# Fitting a nanobody to a greasy patch and a strand edge

The target is RNA 2',3'-cyclic phosphodiesterase from Cyanophyceae, and the binder is a nanobody (VHH). The structures here, and the rankings that label each step, were computed; nobody measured an affinity.

Target sequence: MRLFVGIFPSASMQKQLYQKADDWCGKLKTKVRLIPPPLLHLTLKFIGNVEKRRMEEVKRAFLAGVGRFSSISFQTQQIMLFPSPSQPRLVAVAIQDNPQLDSAFQFFDSAFTDFGVKSDKRPFRPHITVARSRYWQRETIQPSFFSLIEPITSISLVQSQLTPHGSVYTILESIPVDI

Starting binder sequence: QVQLVESGGGLVQAGGSLRLSCAASGRTFIIGLVGWFRQAPGKEREIVGAITRLPDPTYYADSVRGRVTISRDYAQNTVYLQMNSLKPEDTAVYYCAAITENIISAGYSDSLFSYWGQGTQVTVSS

Computed backbone of the complex, before any changes:
Amino acid sequence: MRLFVGIFPSASMQKQLYQKADDWCGKLKTKVRLIPPPLLHLTLKFIGNVEKRRMEEVKRAFLAGVGRFSSISFQTQQIMLFPSPSQPRLVAVAIQDNPQLDSAFQFFDSAFTDFGVKSDKRPFRPHITVARSRYWQRETIQPSFFSLIEPITSISLVQSQLTPHGSVYTILESIPVDI
Amino acid sequence: QVQLVESGGGLVQAGGSLRLSCAASGRTFIIGLVGWFRQAPGKEREIVGAITRLPDPTYYADSVRGRVTISRDYAQNTVYLQMNSLKPEDTAVYYCAAITENIISAGYSDSLFSYWGQGTQVTVSS
């Protein structure tokens, strides 16, 4: 089972993010596929492929986060070629870092070091993927700064499946984020 | 063994409102995903909207966006479809459908759902 820990913005925020992505990506030379609004999310930890027999262990590790998170918000910073304009892999909305969001990342990064994907030593760069492409042309577009903010209400353990009709996410567990 | 029963359909004048209910029974677990579908005479069944077990995200089809709201009552194991500003083209049989998994998708085809109600007629007159 391919798993990650993620945060899904509200439907209103997802709609606004999609509109920003549609407008900004319309200026690209590269043909991109916009991510549909319901699928827009921030990944806190990619866990990777986990065997079905280990799923109770994974759920237990995830649920250890109950009661640990409060006062976390999404705040957008900019839409950009990610990880960089010189070597783009996707279009992202960068999320402004904050201590509570970083603490959530550190908790789940530590909790899942022994499952699937090895620990990532790169710095946490919170973002929401808004478009992808198989092939990138040279782009000169500049990042566009904008500020949308909303509180986070839950963090989810998610199974990801790619189907002929796109990605499908199954929410396996959720924990609240207190205001 | 989940049974779904729609109610609240009827005749309404254009510009009016209706609230449909979908009550689930026959199971002790909470249904994860509920979708509302409609089928007008001579047309294919189409999604109206869907609500997950979590309050967000909720999906709405473009044809009804801004005019409908889906909500859940977990204590009653019931999902509601509030429809406002009804138009004659909203005339259809409305179905609720469910699956136990809490699924997020870009769109919801009827093949995703395991349990279906018998439908309730909504008729919007000019």

Residues are numbered sequentially along each chain. The site poses two chemical problems at once. Target residues Phe8, Pro36, Pro38, Leu39 and Ile171 offer a greasy surface that rewards nonpolar side chains of the right shape. Beside them, the strand running through Tyr169, Thr170 and Ile171 presents backbone groups that want hydrogen-bonding partners.

The starting binder was modelled to meet both with CDR3. Its Ile104 sat against Phe8, Pro38 and Ile171 and paired backbone to backbone with Tyr169, while its Asn102 did the same with Ile171, and also packed on it. Ala106 lay on Pro36, Glu101 on Thr170, and Asp56, in CDR2, on Ser10. This was the first incumbent.

## 1. Y59F + I104T

One change fell in CDR2 and the other in CDR3. Y59F + I104T vs. the incumbent, predicted binding: advantage to the incumbent, which stayed in place. Binder Tyr59 had no steady target contact to lose, but Ile104 was the central greasy contact. With both changes made, the model found no placement it could trust. Threonine is smaller and more polar than isoleucine, which may suit this pocket poorly, though the pair was not separated.

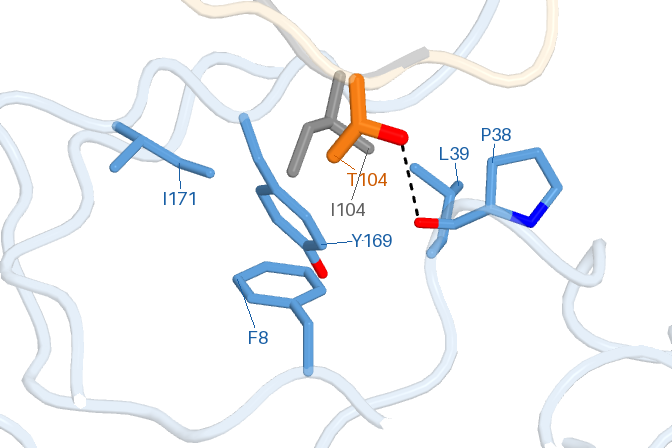
Close-up of I104T, with target residues Phe8, Pro38, Leu39, Tyr169 and Ile171; the old side chain is gray, the new one orange and the target blue. Dashes in these pictures mark polar contacts in a single prediction; the text follows the consensus of the predictions, so the two can differ.

## 2. D56S + I104R

Again CDR2 and CDR3 changed together. D56S + I104R was predicted to weaken binding to the target, and the incumbent was kept. Asp56 had rested on target Ser10, and Ile104 on the greasy patch; neither replacement was placed reliably. A likely reason is that arginine brought a positive charge to a nonpolar surface, but D56S could have contributed.

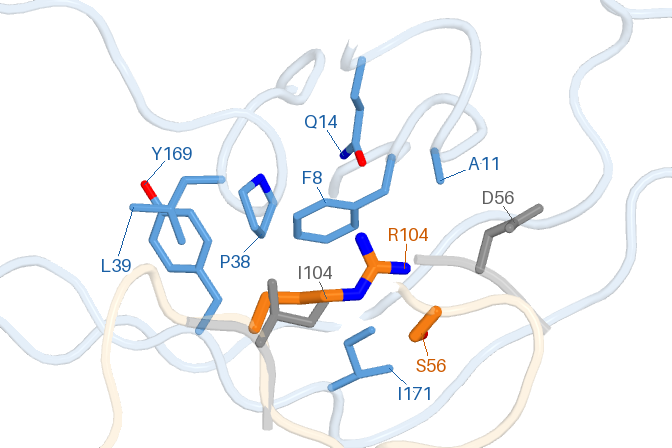
Close-up of I104R and D56S, with target residues including Phe8, Ala11, Gln14, Pro38 and Ile171.

## 3. S105A + G107H

Both changes lay in CDR3, on either side of Ala106. It seems, from the prediction, that S105A + G107H was favorable to binding when placed in the incumbent, so the pair was carried forward. Residue 105 grazed target Pro38, Leu39, Ser167 and Val168 both before and after. Gly107 had touched nothing steadily, whereas His107 lightly met target His165. These small differences hardly account for the gain, and neither change was tested alone.

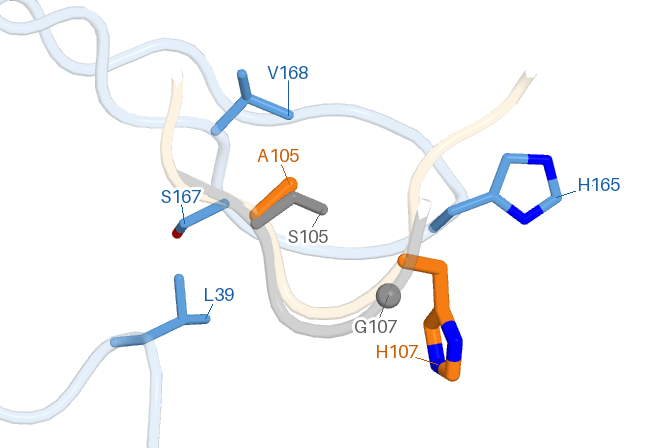
Close-up of S105A and G107H, with target residues Leu39, His165, Ser167 and Val168.

## 4. N102R

This single change was in CDR3, at the residue paired with the target strand. The interface after N102R was predicted to be plausibly more stable than the incumbent's, and Arg102 was carried forward. The backbone pairing with target Ile171 survived, as did the packing on that residue. Nearby, binder Ile103 now packed on Thr170, Ala105 on Val168 and His107 on His165. Arginine's longer side chain may cover more of the strand than asparagine's.

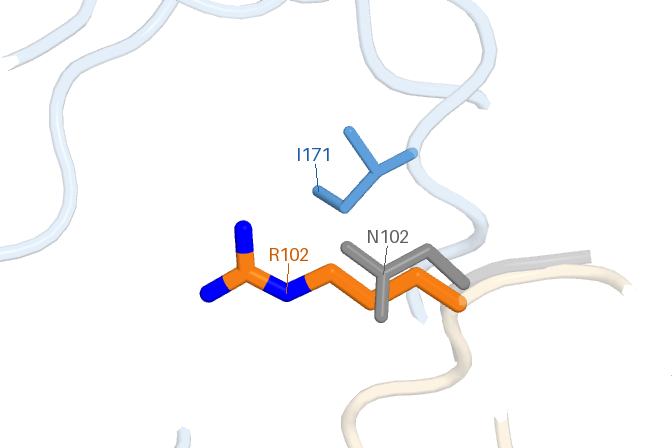
Close-up of N102R beside target residue Ile171.

## 5. H107T

This step revisited the histidine introduced in CDR3. Predicted binding after H107T was on par with that of the incumbent, which was retained. His107 had packed on target His165; Thr107 only grazed it, and binder Ile103 lost its contact with Thr170. Since the ranking hardly moved, the histidine's contact probably counted for little.

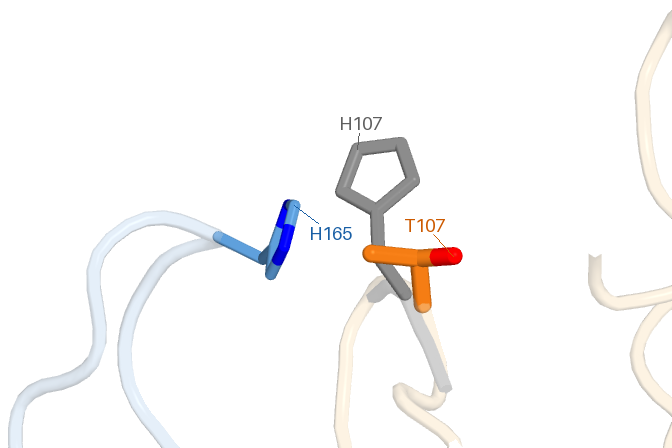
Close-up of H107T beside target residue His165.

## 6. P57T + A106L

Here a CDR2 proline and a CDR3 alanine changed together. P57T + A106L vs. the incumbent, predicted binding: advantage to the incumbent, which remained. Leu106 touched more of the target than Ala106 had, reaching Pro38 and Leu39 as well as Pro36. Against that, position 57 lost a faint touch on Ala11, and binder Ile103 lost Thr170. The bulkier leucine may have cost more in fit than it earned in contact, but the pair leaves this open.

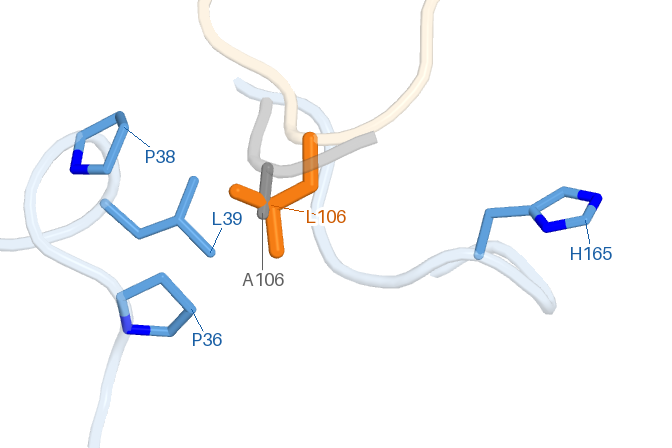
Close-up of A106L, with target residues Pro36, Pro38, Leu39 and His165.

## 7. R102L

This change swapped the charged CDR3 arginine for a nonpolar side chain of middling length. R102L was predicted to leave binding to the target essentially unchanged, so Arg102 stayed. Leu102 kept both the backbone pairing with target Ile171 and the packing against it. At this stage, then, the positive charge did not seem essential; a side chain able to cover Ile171 appeared to be enough.

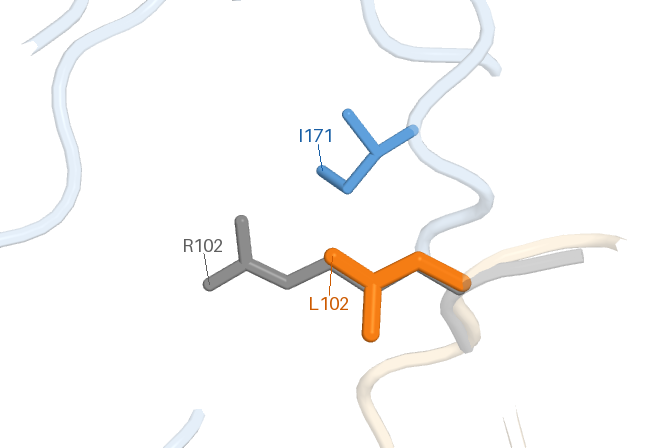
Close-up of R102L beside target residue Ile171.

## 8. I104Y + A106M

Two CDR3 residues facing the greasy patch were enlarged together. It seems, from the prediction, that I104Y + A106M was strongly unfavorable to binding when placed in the incumbent, which stayed. Ile104 had touched Phe8, Pro38 and Ile171, and Ala106 had touched Pro36; the model could not place either replacement dependably. The added bulk may simply not fit, although the step cannot say which residue was at fault.

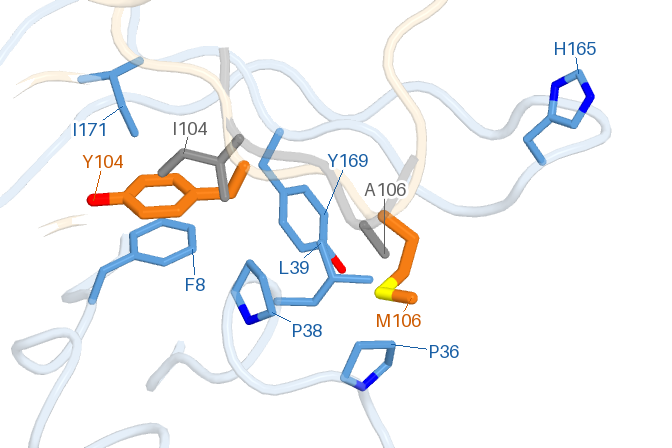
Close-up of I104Y and A106M, with target residues including Phe8, Pro36, Pro38, Leu39 and Ile171.

## 9. I104D

Only the central CDR3 isoleucine changed. The interface after I104D was predicted to be plausibly far less stable than before, and Ile104 was kept. The isoleucine's contacts with Phe8, Pro38 and Ile171, and its backbone pairing with Tyr169, gave way to an unreliable pose. Aspartate carries a negative charge and offers little greasy surface, a plausible mismatch for these nonpolar neighbors.

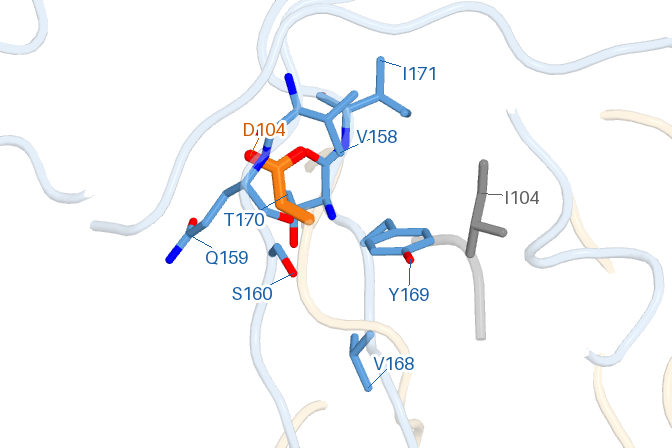
Close-up of I104D, the variant laid onto the earlier design's pose, with target residues including Val168, Tyr169, Thr170 and Ile171.

## 10. I104M

The same position now received a flexible, nonpolar side chain. Predicted binding after I104M was on par with that of the incumbent, which was retained. Met104 still packed on target Phe8 and Pro38 and kept the backbone pairing with Tyr169, while its remaining packing moved from Ile171 to Tyr169. An unbranched greasy chain could apparently stand in for isoleucine in this version of the binder.

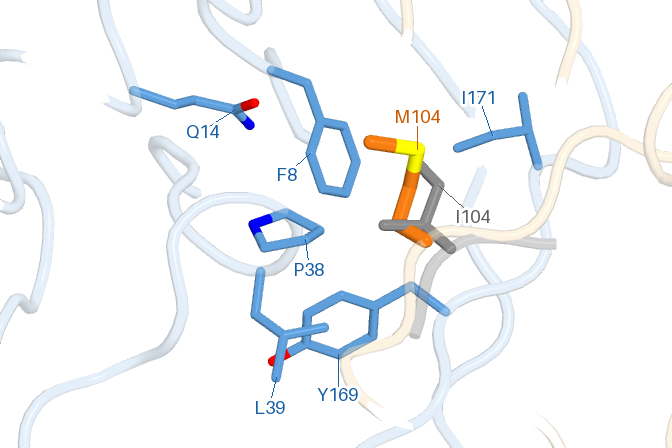
Close-up of I104M, with target residues including Phe8, Pro38, Leu39, Tyr169 and Ile171.

## 11. I104F + A105F

Neighboring CDR3 residues both became phenylalanine. I104F + A105F vs. the incumbent, predicted binding: large advantage to the incumbent, which held its place. Ile104 had filled the greasy patch and Ala105 had packed on target Val168; after the changes, neither position had a credible pose. Two bulky rings side by side may be too much for this surface, but their effects were not separated.

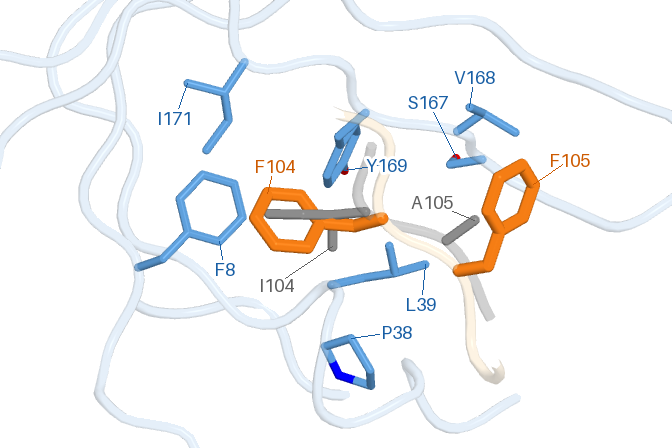
Close-up of I104F and A105F, with target residues including Phe8, Pro38, Leu39, Val168 and Ile171.

## 12. P57Q + S114A

One change was in CDR2, the other near the end of CDR3. P57Q + S114A was predicted to strengthen binding to the target by a wide margin, and both were carried forward. Pro57 had only grazed target Ala11; the Gln57 side chain hydrogen-bonded to the backbone of Pro9. Binder Pro55 now packed on Ser154, Tyr59 on Pro38 and Tyr60 on Ala11. In exchange, Glu101 and Ile103 lost their packing on Thr170, and Ile104 lost Pro38. Residue 114 touched nothing either way. The contacts point to glutamine's polar side chain, though no variant isolated it.

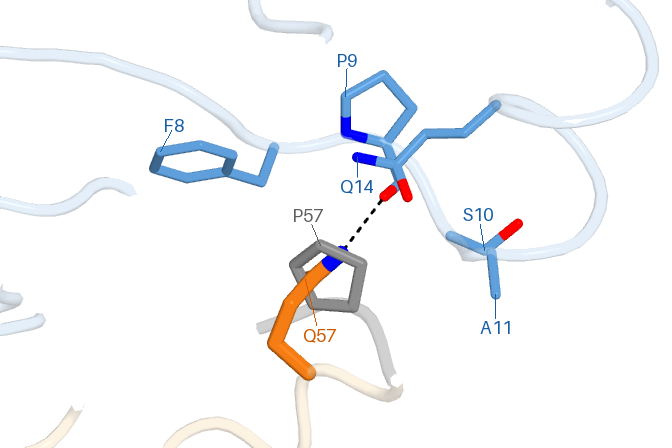
Close-up of P57Q, the old binder laid onto the new pose, with target residues Phe8, Pro9, Ser10, Ala11 and Gln14.

## 13. P55G + S111E

This step changed a CDR2 proline and a CDR3 serine. It seems, from the prediction, that P55G + S111E was strongly unfavorable to binding when placed in the incumbent, which was kept. Pro55 had packed on target Ser154 and Ile171; Gly55, with no side chain, held nothing. The Gln57 hydrogen bond to Pro9 also vanished, along with the Tyr59 and Tyr60 contacts, while several CDR3 contacts returned. Residue 111 met no target residue before or after, but its part remains untested.

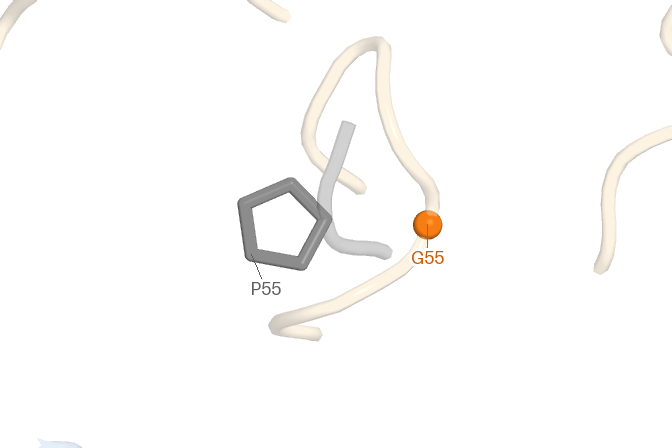
Close-up of P55G, the old binder laid onto the new pose, with no target residue near enough to be drawn.

## 14. E101K

A single CDR3 change reversed a charge. The interface after E101K was predicted to be plausibly less stable than the incumbent's, so Glu101 stayed. Glu101 had only skimmed target Thr170, whereas Lys101 packed on it properly. Judged by contact alone, this should have helped, so the contacts do not explain the result.

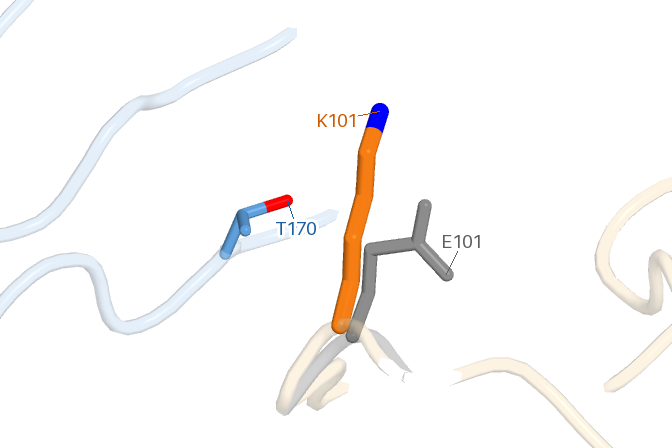
Close-up of E101K beside target residue Thr170.

## 15. F29S

This change lay in CDR1, away from the interface. Predicted binding after F29S was better than that of the incumbent, and Ser29 was carried forward. Neither Phe29 nor Ser29 had a steady target contact, so the interface offers no direct reason for the gain.

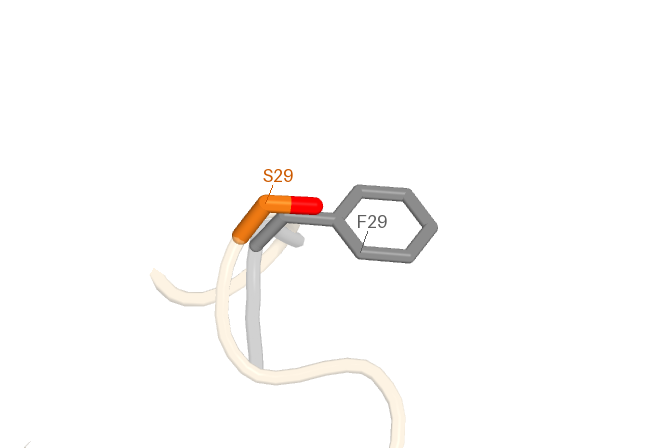
Close-up of F29S, with no target residue near enough to be drawn.

## 16. Q57I + S109P

CDR2 and CDR3 changed together once more. Q57I + S109P vs. the incumbent, predicted binding: advantage to the incumbent, which stayed. Ile57 packed on target Phe8 but gave up glutamine's hydrogen bond to the backbone of Pro9. Binder Pro55, Tyr60 and Arg65 also lost contacts with Ser154, Ala11 and Lys15, although Ile104, Ala105 and His107 each gained one. Losing the polar side chain at 57 may have hurt; S109P, which touched nothing, cannot be excluded.

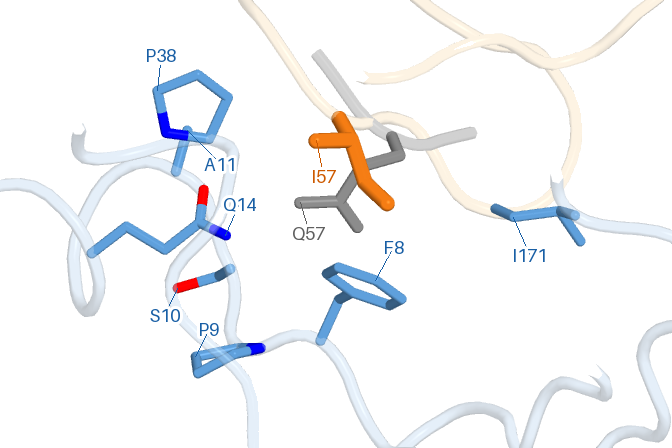
Close-up of Q57I, with target residues including Phe8, Pro9, Ser10, Ala11 and Pro38.

## 17. I104L

The central CDR3 isoleucine was changed alone to its isomer. I104L was predicted to weaken binding to the target, and Ile104 remained. Leu104 kept Phe8, Ile171 and the backbone pairing with Tyr169, but lost its packing on Tyr169. Both side chains are equally greasy, so the difference may lie in shape.

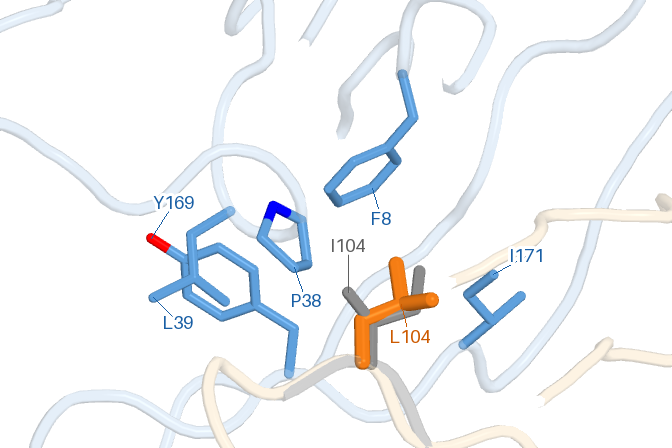
Close-up of I104L, with target residues Phe8, Pro38, Leu39, Tyr169 and Ile171.

## 18. R102S + I104M

The two CDR3 residues paired with the target strand changed together. It seems, from the prediction, that R102S + I104M was strongly unfavorable to binding when placed in the incumbent, which was kept. By now the Arg102 side chain also hydrogen-bonded to the backbone of Ile171 and Leu172, and Ile104 packed on Phe8, Tyr169 and Ile171. Neither replacement was placed with confidence. Serine is too short to replace arginine's reach, a possible cause, but the two effects remain entangled.

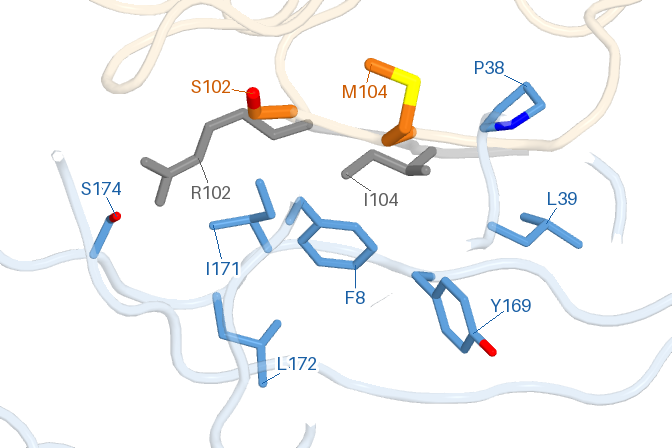
Close-up of I104M and R102S, the variant laid onto the earlier design's pose, with target residues including Phe8, Tyr169, Ile171 and Leu172.

## The resulting binder

The best design was the one that emerged from step 15, carrying F29S + P57Q + N102R + S105A + G107H + S114A. It was predicted to bind far better than the starting binder.

Final binder sequence: QVQLVESGGGLVQAGGSLRLSCAASGRTSIIGLVGWFRQAPGKEREIVGAITRLPDQTYYADSVRGRVTISRDYAQNTVYLQMNSLKPEDTAVYYCAAITERIIAAHYSDSLFAYWGQGTQVTVSS

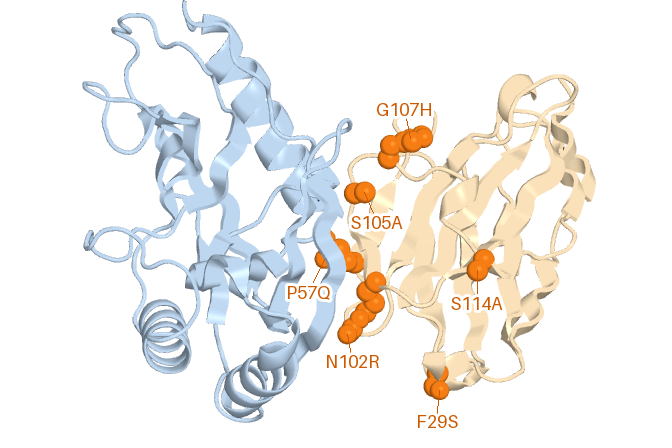
The whole final complex, with the target pale blue, the binder pale orange and the side chains that differ from the start shown as orange spheres.

## What this target wants from a binder

The predictions favor a CDR3 that lies along the target strand while filling the greasy patch. Position 104 is the most exacting. Isoleucine served best, methionine matched it in an earlier background, and leucine fell behind. Aspartate alone did great harm, and threonine, arginine, tyrosine and phenylalanine all failed in company with other changes. Charge is best avoided there, and aromatic bulk looks risky.

Position 102 favors a side chain long enough to cover Ile171. Arginine and leucine ranked alike before the CDR2 changes; arginine later gained hydrogen bonds to the strand's backbone. Serine looks too short, though it was tried only alongside I104M. At 106, small alanine is the safer choice, since larger residues appeared only in losing pairs. At 101, glutamate is preferred to lysine, for reasons the contacts do not show.

CDR2 supplies the second anchor. The predictions favor a polar glutamine at 57, reaching the backbone of Pro9, and a proline at 55, resting on Ser154 and Ile171; both lessons come from paired changes. Tyr59 and Tyr60 add support on Pro38 and Ala11, and Arg65 on Lys15. Contact alone is an unreliable guide: Leu106 and Lys101 both touched more of the target in designs that ranked worse, while F29S helped without touching it at all.